# Fitting a helical minibinder to sigma-24

The surface that the binder covered was largely helical, formed by a nonpolar stretch near the target's N-terminus and several helices from its C-terminal region. The target was RNA polymerase subunit sigma-24 from Verrucomicrobiae, and the binder was a 76-residue miniprotein. Every structure and every shift in binding described here was a computer prediction, with no experiment to check it.

The target sequence: MFVFCATDFFANMIKEIGNLHVSKDADMTNGSPPDMMQTQEQFIEWALKEYERPLIGYAQGFVHDWERARDVVQDTFIRLCQQDVAKVRDGVKTWLFTVCRNRALDVLRKDSRLVEMDEKKLGKIPANTVSASSLLEKEEMHQRLEMYLQRLTPNQREVVVLKFQQGLSYEEISRVTGLSNGNVGFLLHNALKRLREWMPRDLAESNEE

The starting binder: SDDDDEEDKWTEENIEKLAKKLSKLLDNEISVEEIKKMIKQFQKDHPDISFRDFSSLIIILVLLGNYLTSIYSLFR

This is the structural model for those sequences.
Amino acid sequence: MFVFCATDFFANMIKEIGNLHVSKDADMTNGSPPDMMQTQEQFIEWALKEYERPLIGYAQGFVHDWERARDVVQDTFIRLCQQDVAKVRDGVKTWLFTVCRNRALDVLRKDSRLVEMDEKKLGKIPANTVSASSLLEKEEMHQRLEMYLQRLTPNQREVVVLKFQQGLSYEEISRVTGLSNGNVGFLLHNALKRLREWMPRDLAESNEE
Amino acid sequence: SDDDDEEDKWTEENIEKLAKKLSKLLDNEISVEEIKKMIKQFQKDHPDISFRDFSSLIIILVLLGNYLTSIYSLFR
């Protein structure tokens, strides 16, 4: 279970920077279910608590619509309910992200057939909820990051999101995306190199004149 | 400007400015002093990583990690 504590979160991000060049600190598992889960309902309830919110955020990156992202994740858990628990228990994290990714891509393909780019690219409207000056600075930084993420190739963007937002290891990302471990590492390094080229100048220009 | 090299150094001034920015990004849930201690410990543990590399990466990673929190707050 990932409990959001700002101190633990920040410490993990610092740790990831120190370990970007060294691959042997891959976190292979991120909360395997306890061995004492004896029923399918207990397993599904645990998986929902652990993964529903992360999966919605991941699906949002493909479909750009909160309700569609929730539908993708709902479909993902319906499919988990149809699985033999013994087959998926030890790999449920990777299984969930793989199925979620495939369903999100299916939805995206169906949206292409509608041939309409909805100008509501939709996670971004909500960033404008309040207009205090300090909130404006934070909102600007998130908007700039989002712009730079959109400049990345789809593969670069996905591996950055899976690694640093979802906490997957290189091997887990490889299994979810079908990319080789070497390709995942290459994409990640290049993506971070690009983000570092674009962001330090803009972020260093904070509004302190 | 001619002061670009000073902004790339592990000076107390640069660490303070970075810690203040990070505290704001983390909604002031971690004090500036605690963040400074963690940054200085990183410097000791990884002397080969420049301040420029560290500061750009930590800001990017903190912003990335807050993305899900921002989405979730839309539906409260």

The binder's long helix 4 ran along this surface, while helices 2 and 3 closed around the target's F10. A script chose the replacements, and each variant was built on and compared with the incumbent, the best design up to that point.

## 1. E34->S

We began in binder helix 3, where E34 only grazed the target's T7. The variant was inferior by the score, and the starting design stayed. No reliable pose emerged, and so marginal an original contact did not explain the loss.

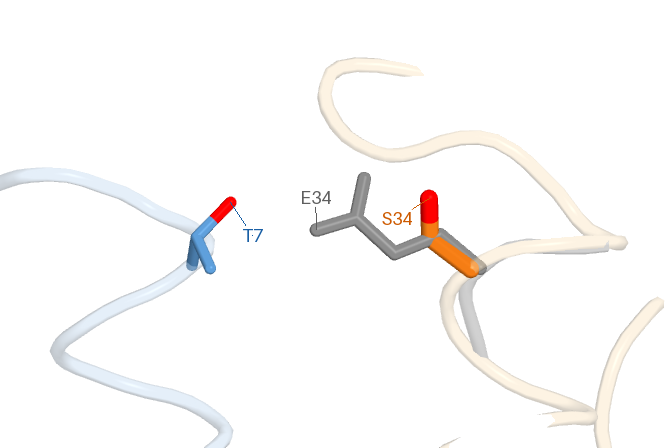
E34->S near target T7, with the variant laid onto the earlier pose, the old side chain gray, the new one orange and target residues blue. The close-ups each come from a single predicted structure, whose polar contacts are dashed; the text follows the consensus of the predictions, so the two can differ.

## 2. N14->R/E16->D/I60->L

N14 and E16, in binder helix 2, had no lasting target contact, while I60 in helix 4 lay against the target's L195, R196 and M199. The result was a predicted gain, and this variant became the incumbent.

L60 kept the same partners, and R14 and D16 stayed clear of the target. Farther along, binder Y67 reached target L149, and binder L68 and Y72 engaged target Q165, though some packing elsewhere was lost. Leucine may have seated the helix differently, but no replacement could be credited alone.

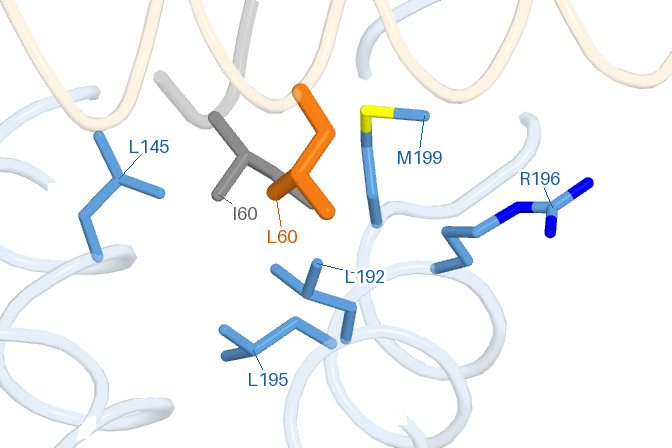
I60->L with target L145, L192, L195, R196 and M199.

## 3. K21->Y

From binder helix 2, K21 made a hydrogen bond to the backbone of target A204. With tyrosine there, the score was essentially level, and the incumbent stood. The ring leaned on target L203, so a nonpolar contact may have compensated for the polar one.

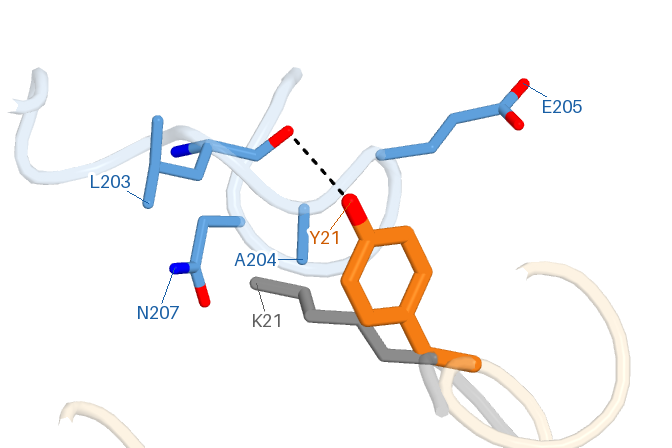
K21->Y with target L203, A204, E205 and N207.

## 4. L26->S/F42->L/L61->M

Here three hydrophobic binder residues changed together. L26 had covered the target's F9 and F10, F42 its I14 and I17, and L61 its M13, I17, F164 and L192. A predicted loss followed, and the variant was set aside.

The pose shifted: S26 lost steady contact, L42 moved to target F9, and M61 met target F10 and F164. Removing nonpolar bulk around the target's N-terminal helix probably loosened the fit, although the individual effects were inseparable.

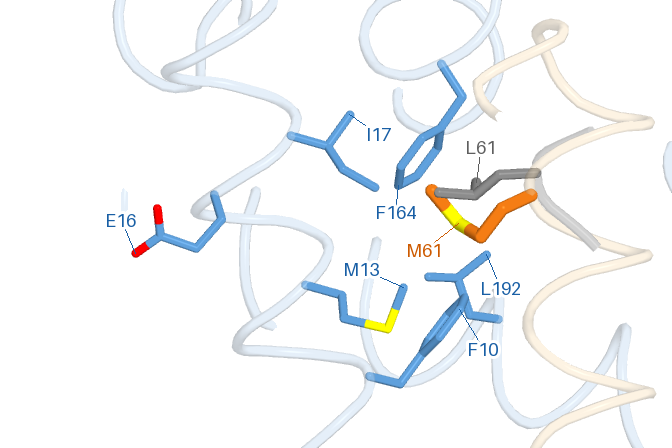
L61->M with target F10, M13, I17, F164 and L192.

## 5. M38->Q/D53->E/T69->R

M38, in binder helix 3, rested on target F10, A11 and I14. In helix 4, D53 formed a salt bridge with target R196, and T69 touched target M1. This combination proved superior by the score and took over as the incumbent.

Q38 kept target F10 and A11, E53 merely brushed target R196, and R69 lay against target F9. Binder I59 also picked up target L203. Arginine's long aliphatic stem can cover an aromatic ring, which may have helped, but all we could conclude was that the salt bridge was dispensable in this combination.

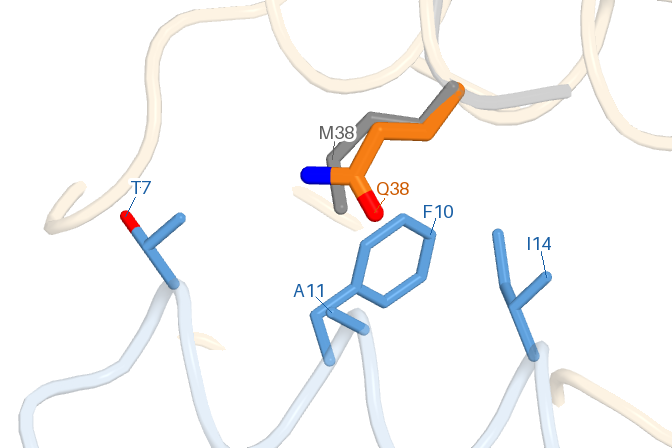
M38->Q with target T7, F10, A11 and I14.

## 6. I58->R/Y67->L/L68->V

All three positions were in binder helix 4. I58 nestled among target F10, M13, I14 and I17. Y67 lay across target H142, L145, E146 and L149, hydrogen bonding to E146, and L68 met target V161, F164 and Q165. The predicted loss was large, and the incumbent stayed.

The complex could no longer be modelled with confidence. Forcing a charge into a wholly nonpolar patch was a plausible cause, though shrinking the other two side chains could also have contributed.

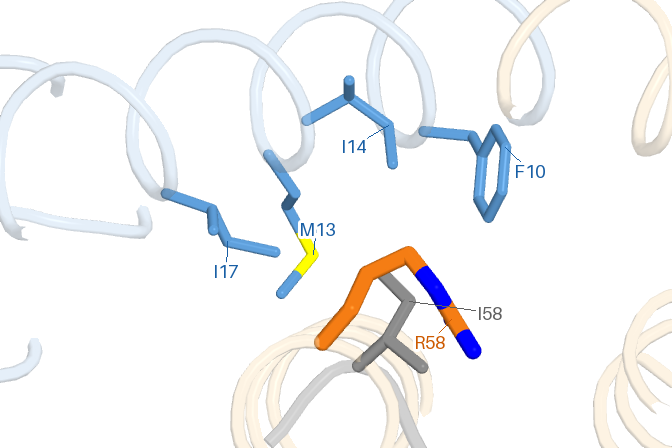
I58->R with target F10, M13, I14 and I17.

## 7. G65->A

G65, midway along binder helix 4, had only glancing contact with target F9. Adding a methyl group brought neither a predicted gain nor a loss, and glycine was retained. A65 did pack against F9, and alanine generally suits helices, but binder E29 lost target A6, perhaps offsetting any benefit.

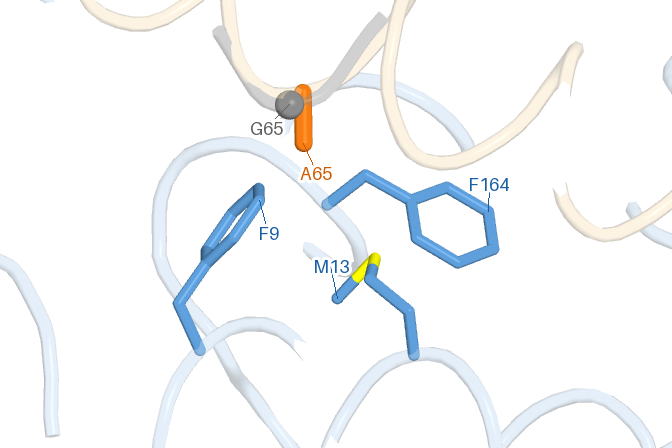
G65->A with target F9, M13 and F164.

## 8. L57->F/Y67->F/L74->F

Next, three phenylalanines entered binder helix 4. L57 had sat against target I17 and R196, Y67 had packed and hydrogen bonded along the target helix bearing E146, and L74 had no regular partner. The variant was far inferior by the score and was discarded.

F57 added target L20, H21 and L192, F67 kept its packing without the hydrogen bond, and F74 reached target V130. Binder S56 lost its hydrogen bond to target R196. More contacts evidently did not mean a better fit, and one possibility was that the ring crowded position 57.

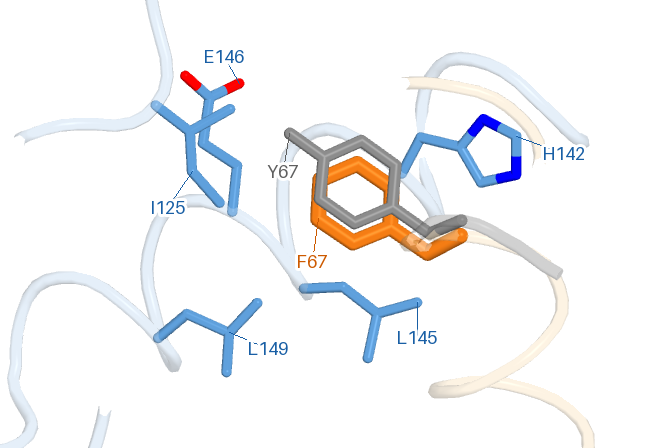
Y67->F with target H142, L145, E146 and L149.

## 9. S56->G/I59->A/L61->I

In the same binder helix, S56 hydrogen bonded to target R196, I59 touched target L203, and L61 bridged target M13, I17, F164 and L192. Together the replacements gave a predicted loss, so none was kept.

G56 and A59 hardly reached the target, and I61 held only M13 and F164. Each position gave up some contact, and glycine may also have weakened the helix.

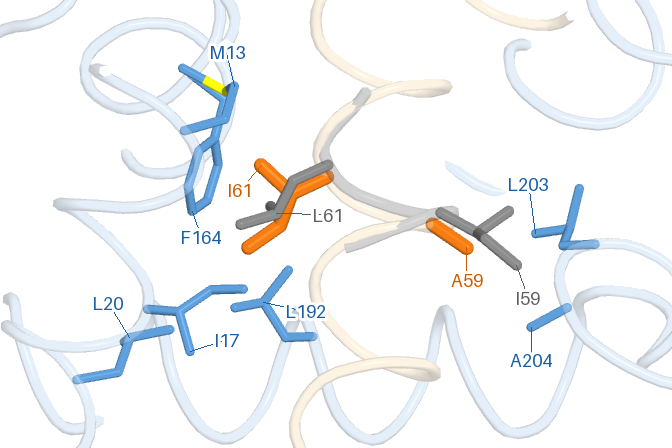
L61->I and I59->A with target M13, I17, F164, L192, L203 and A204.

## 10. L63->Q

L63, also in binder helix 4, leaned on target M141. Glutamine scored about as well, leaving the incumbent in place. Q63 still touched M141, which suggested a site exposed enough to accept a polar tip. Binder Y67 lost its hydrogen bond to target E146, among other small rearrangements, with no net cost apparent.

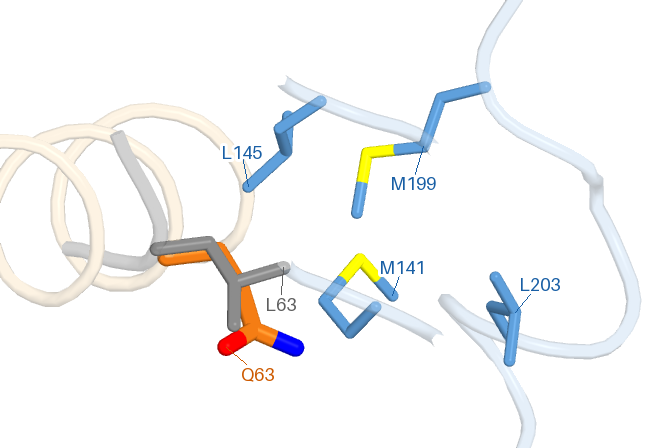
L63->Q with target M141, L145, M199 and L203.

## 11. L60->E

One helical turn earlier, binder L60 fitted against target L192, L195 and R196. This single replacement caused a large predicted loss and was rejected.

No trustworthy pose remained. Although the target's arginine might have seemed a partner for glutamate, burying a carboxylate against two leucines probably cost much more than a salt bridge could repay.

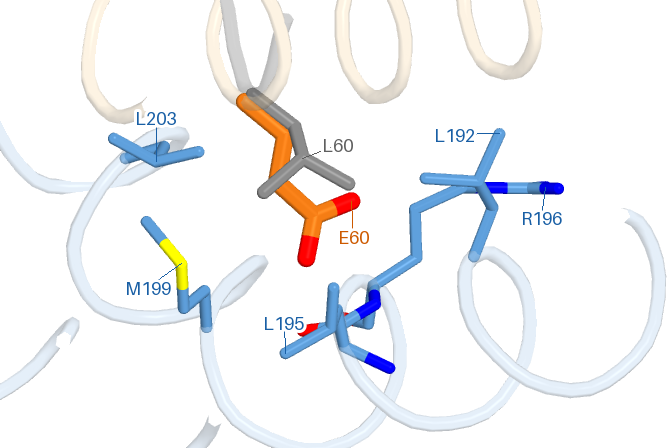
L60->E, with the variant laid onto the earlier pose, beside target L192, L195, R196, M199 and L203.

## 12. L63->R

We then returned to binder L63 and its contact with target M141, this time with a charged residue. The score hardly moved, and leucine stayed. R63 also packed on M141, presumably using its stem while the charged end remained in water.

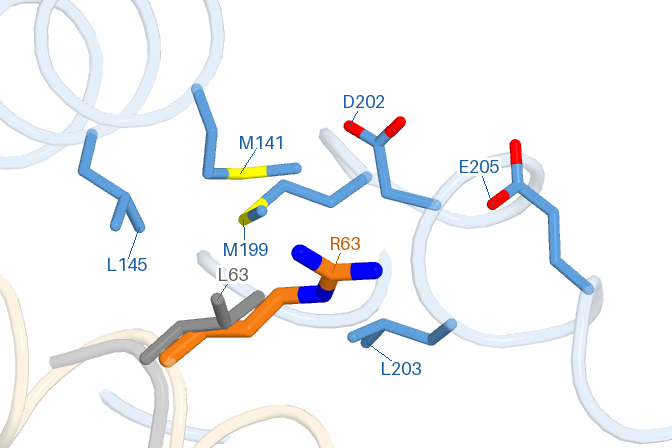
L63->R with target M141, L145, M199, D202 and L203.

## 13. R69->Y/Y72->L/L74->H

Toward the end of binder helix 4, R69 lay on target F9, Y72 covered target R53 and P54, and L74 had no consistent contact. The variant came out inferior by the score and went no further.

Y69 only skimmed target F4, and H74 found no partner. L72 kept target R53, with a backbone hydrogen bond, but lost P54. Reduced cover of the target's F9 and P54 was a possible explanation.

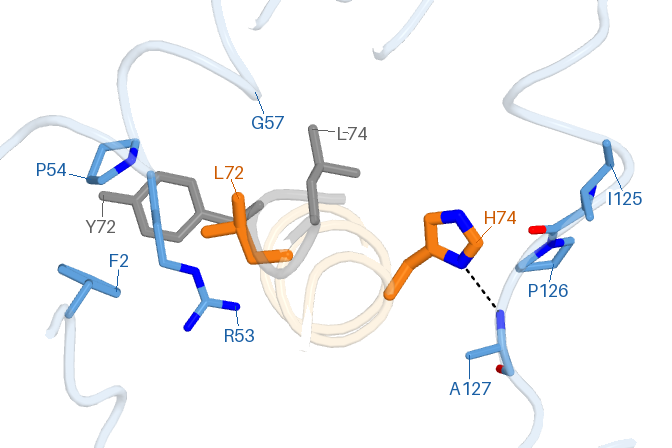
Y72->L and L74->H with target R53, P54, I125 and P126.

## 14. L74->F

This variant isolated one replacement from variant 8, at a binder position with no stable target contact. It was a tie by the score, and the incumbent held. F74 likewise stayed free, though binder F75 gained target Q60. The earlier large loss therefore more likely involved positions 57 or 67, or the combination.

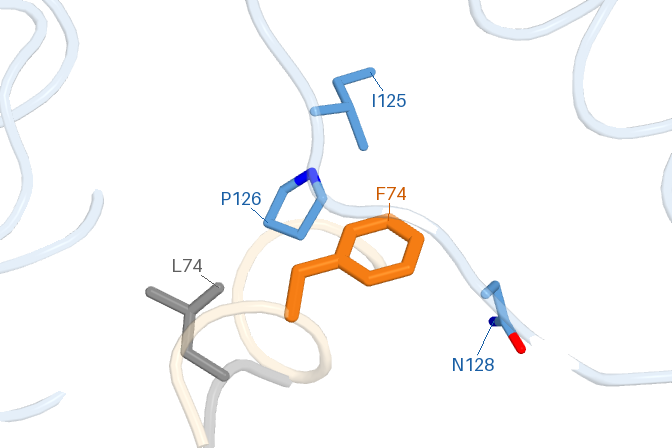
L74->F, with the old binder laid onto the new pose, near target I125, P126 and N128.

## 15. I59->Y/S70->R/Y72->F

Along binder helix 4, I59 contacted target L203, S70 just reached target H142, and Y72 lay over target R53 and P54. The outcome was a predicted loss, and the variant was dropped.

Y59 and F72 kept those partners, while R70 packed on target H142 and formed a salt bridge with target E139. Binder R69 did lose target F9, but the contacts offered no clear explanation.

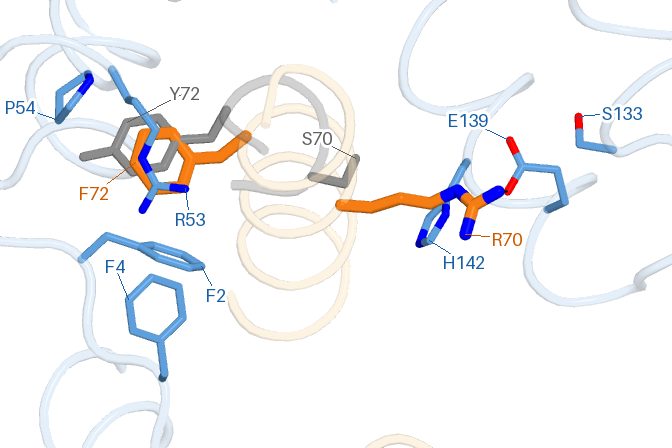
Y72->F and S70->R with target R53, P54, E139 and H142.

## 16. L68->F

L68, in binder helix 4, sat against target V161, F164 and Q165, with a backbone hydrogen bond to Q165. Phenylalanine delivered a predicted gain and was carried forward in a new incumbent.

F68 kept all three packing partners and added target L149, probably filling this mostly nonpolar pocket more completely. The gain came even though the backbone hydrogen bond disappeared, as did the one between binder Y67 and target E146.

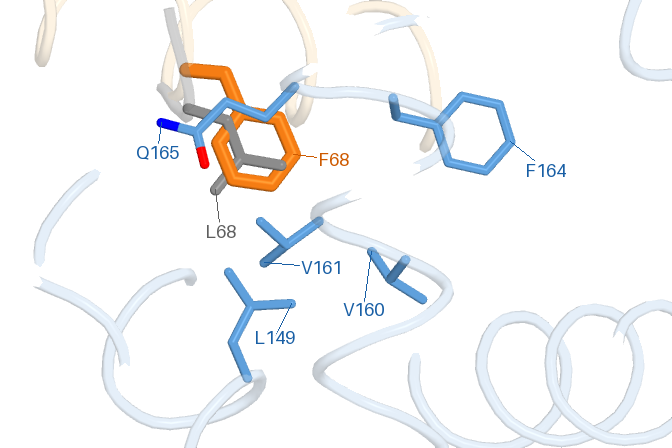
L68->F with target L149, V160, V161, F164 and Q165.

## 17. L26->E/F51->V/I59->S

L26, in binder helix 2, covered target F9 and F10. In helix 4, F51 rested on target E205 and I59 on target L203. By the score this variant was greatly inferior, and the incumbent remained.

E26 and V51 had no steady contacts, and S59 barely reached target L203 and N207. The salt bridge from binder D27 to target K138 also vanished. As in variant 4, a polar residue at position 26 left the target's phenylalanines, though neither variant isolated that effect.

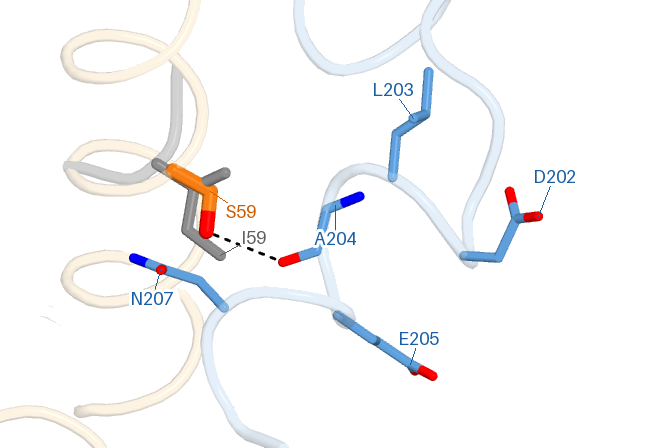
I59->S with target D202, L203, A204, E205 and N207.

## 18. L63->Y

Binder L63, still against target M141, now gave way to an aromatic residue. The prediction was about even, so the replacement was not adopted. Y63 kept M141, added target D202 and L203, and hydrogen bonded to the D202 backbone. As with glutamine and arginine, the position seemed tolerant, and the extra contacts brought no clear advantage.

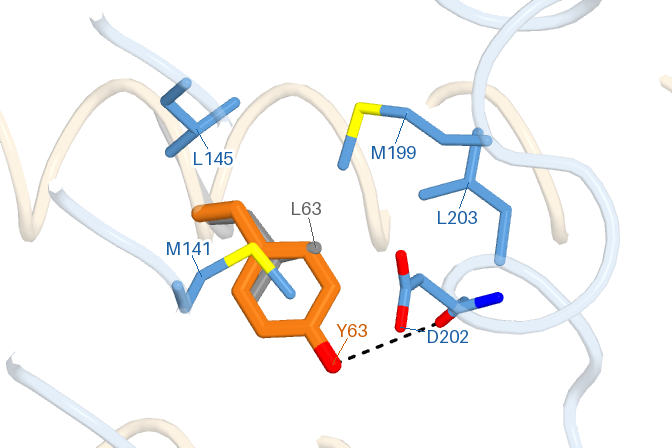
L63->Y with target M141, L145, M199, D202 and L203.

## What this target wanted

The best design was variant 16, which carried N14->R/E16->D/M38->Q/D53->E/I60->L/L68->F/T69->R. It was far superior to the start by the score, and its interface was modelled with confidence.

Its sequence: SDDDDEEDKWTEERIDKLAKKLSKLLDNEISVEEIKKQIKQFQKDHPDISFREFSSLIILLVLLGNYFRSIYSLFR

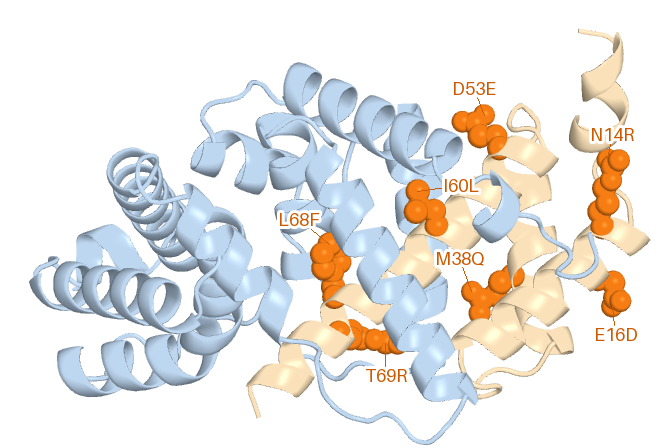
The whole final complex, with the target pale blue, the binder pale orange and the side chains that differ from the start as orange spheres.

The predictions favored a continuous nonpolar face on binder helix 4. Single replacements gave the firmest evidence: position 60 suited an aliphatic residue against target L192 and L195, and position 68 preferred phenylalanine to leucine against target L149, V161 and F164.

Combined replacements argued, less directly, for keeping binder L57, I58 and L61 against the target's N-terminal helix, and L26 and F42 alongside them on target F9, F10, I14 and I17. They similarly supported binder I59 on target L203, Y67 across target H142 to L149, and Y72 over target R53 and P54. Binder positions 21, 63, 65 and 74 tolerated the single replacements tried without benefiting from them.

The predictions disfavored charge in the nonpolar core, trimming several packing residues at once and, for unclear reasons, serine at binder position 34. Extra contacts and salt bridges did not reliably bring predicted gains. What the predictions favored was hydrophobic side chains sized to their pockets, with polar groups left where water could reach them.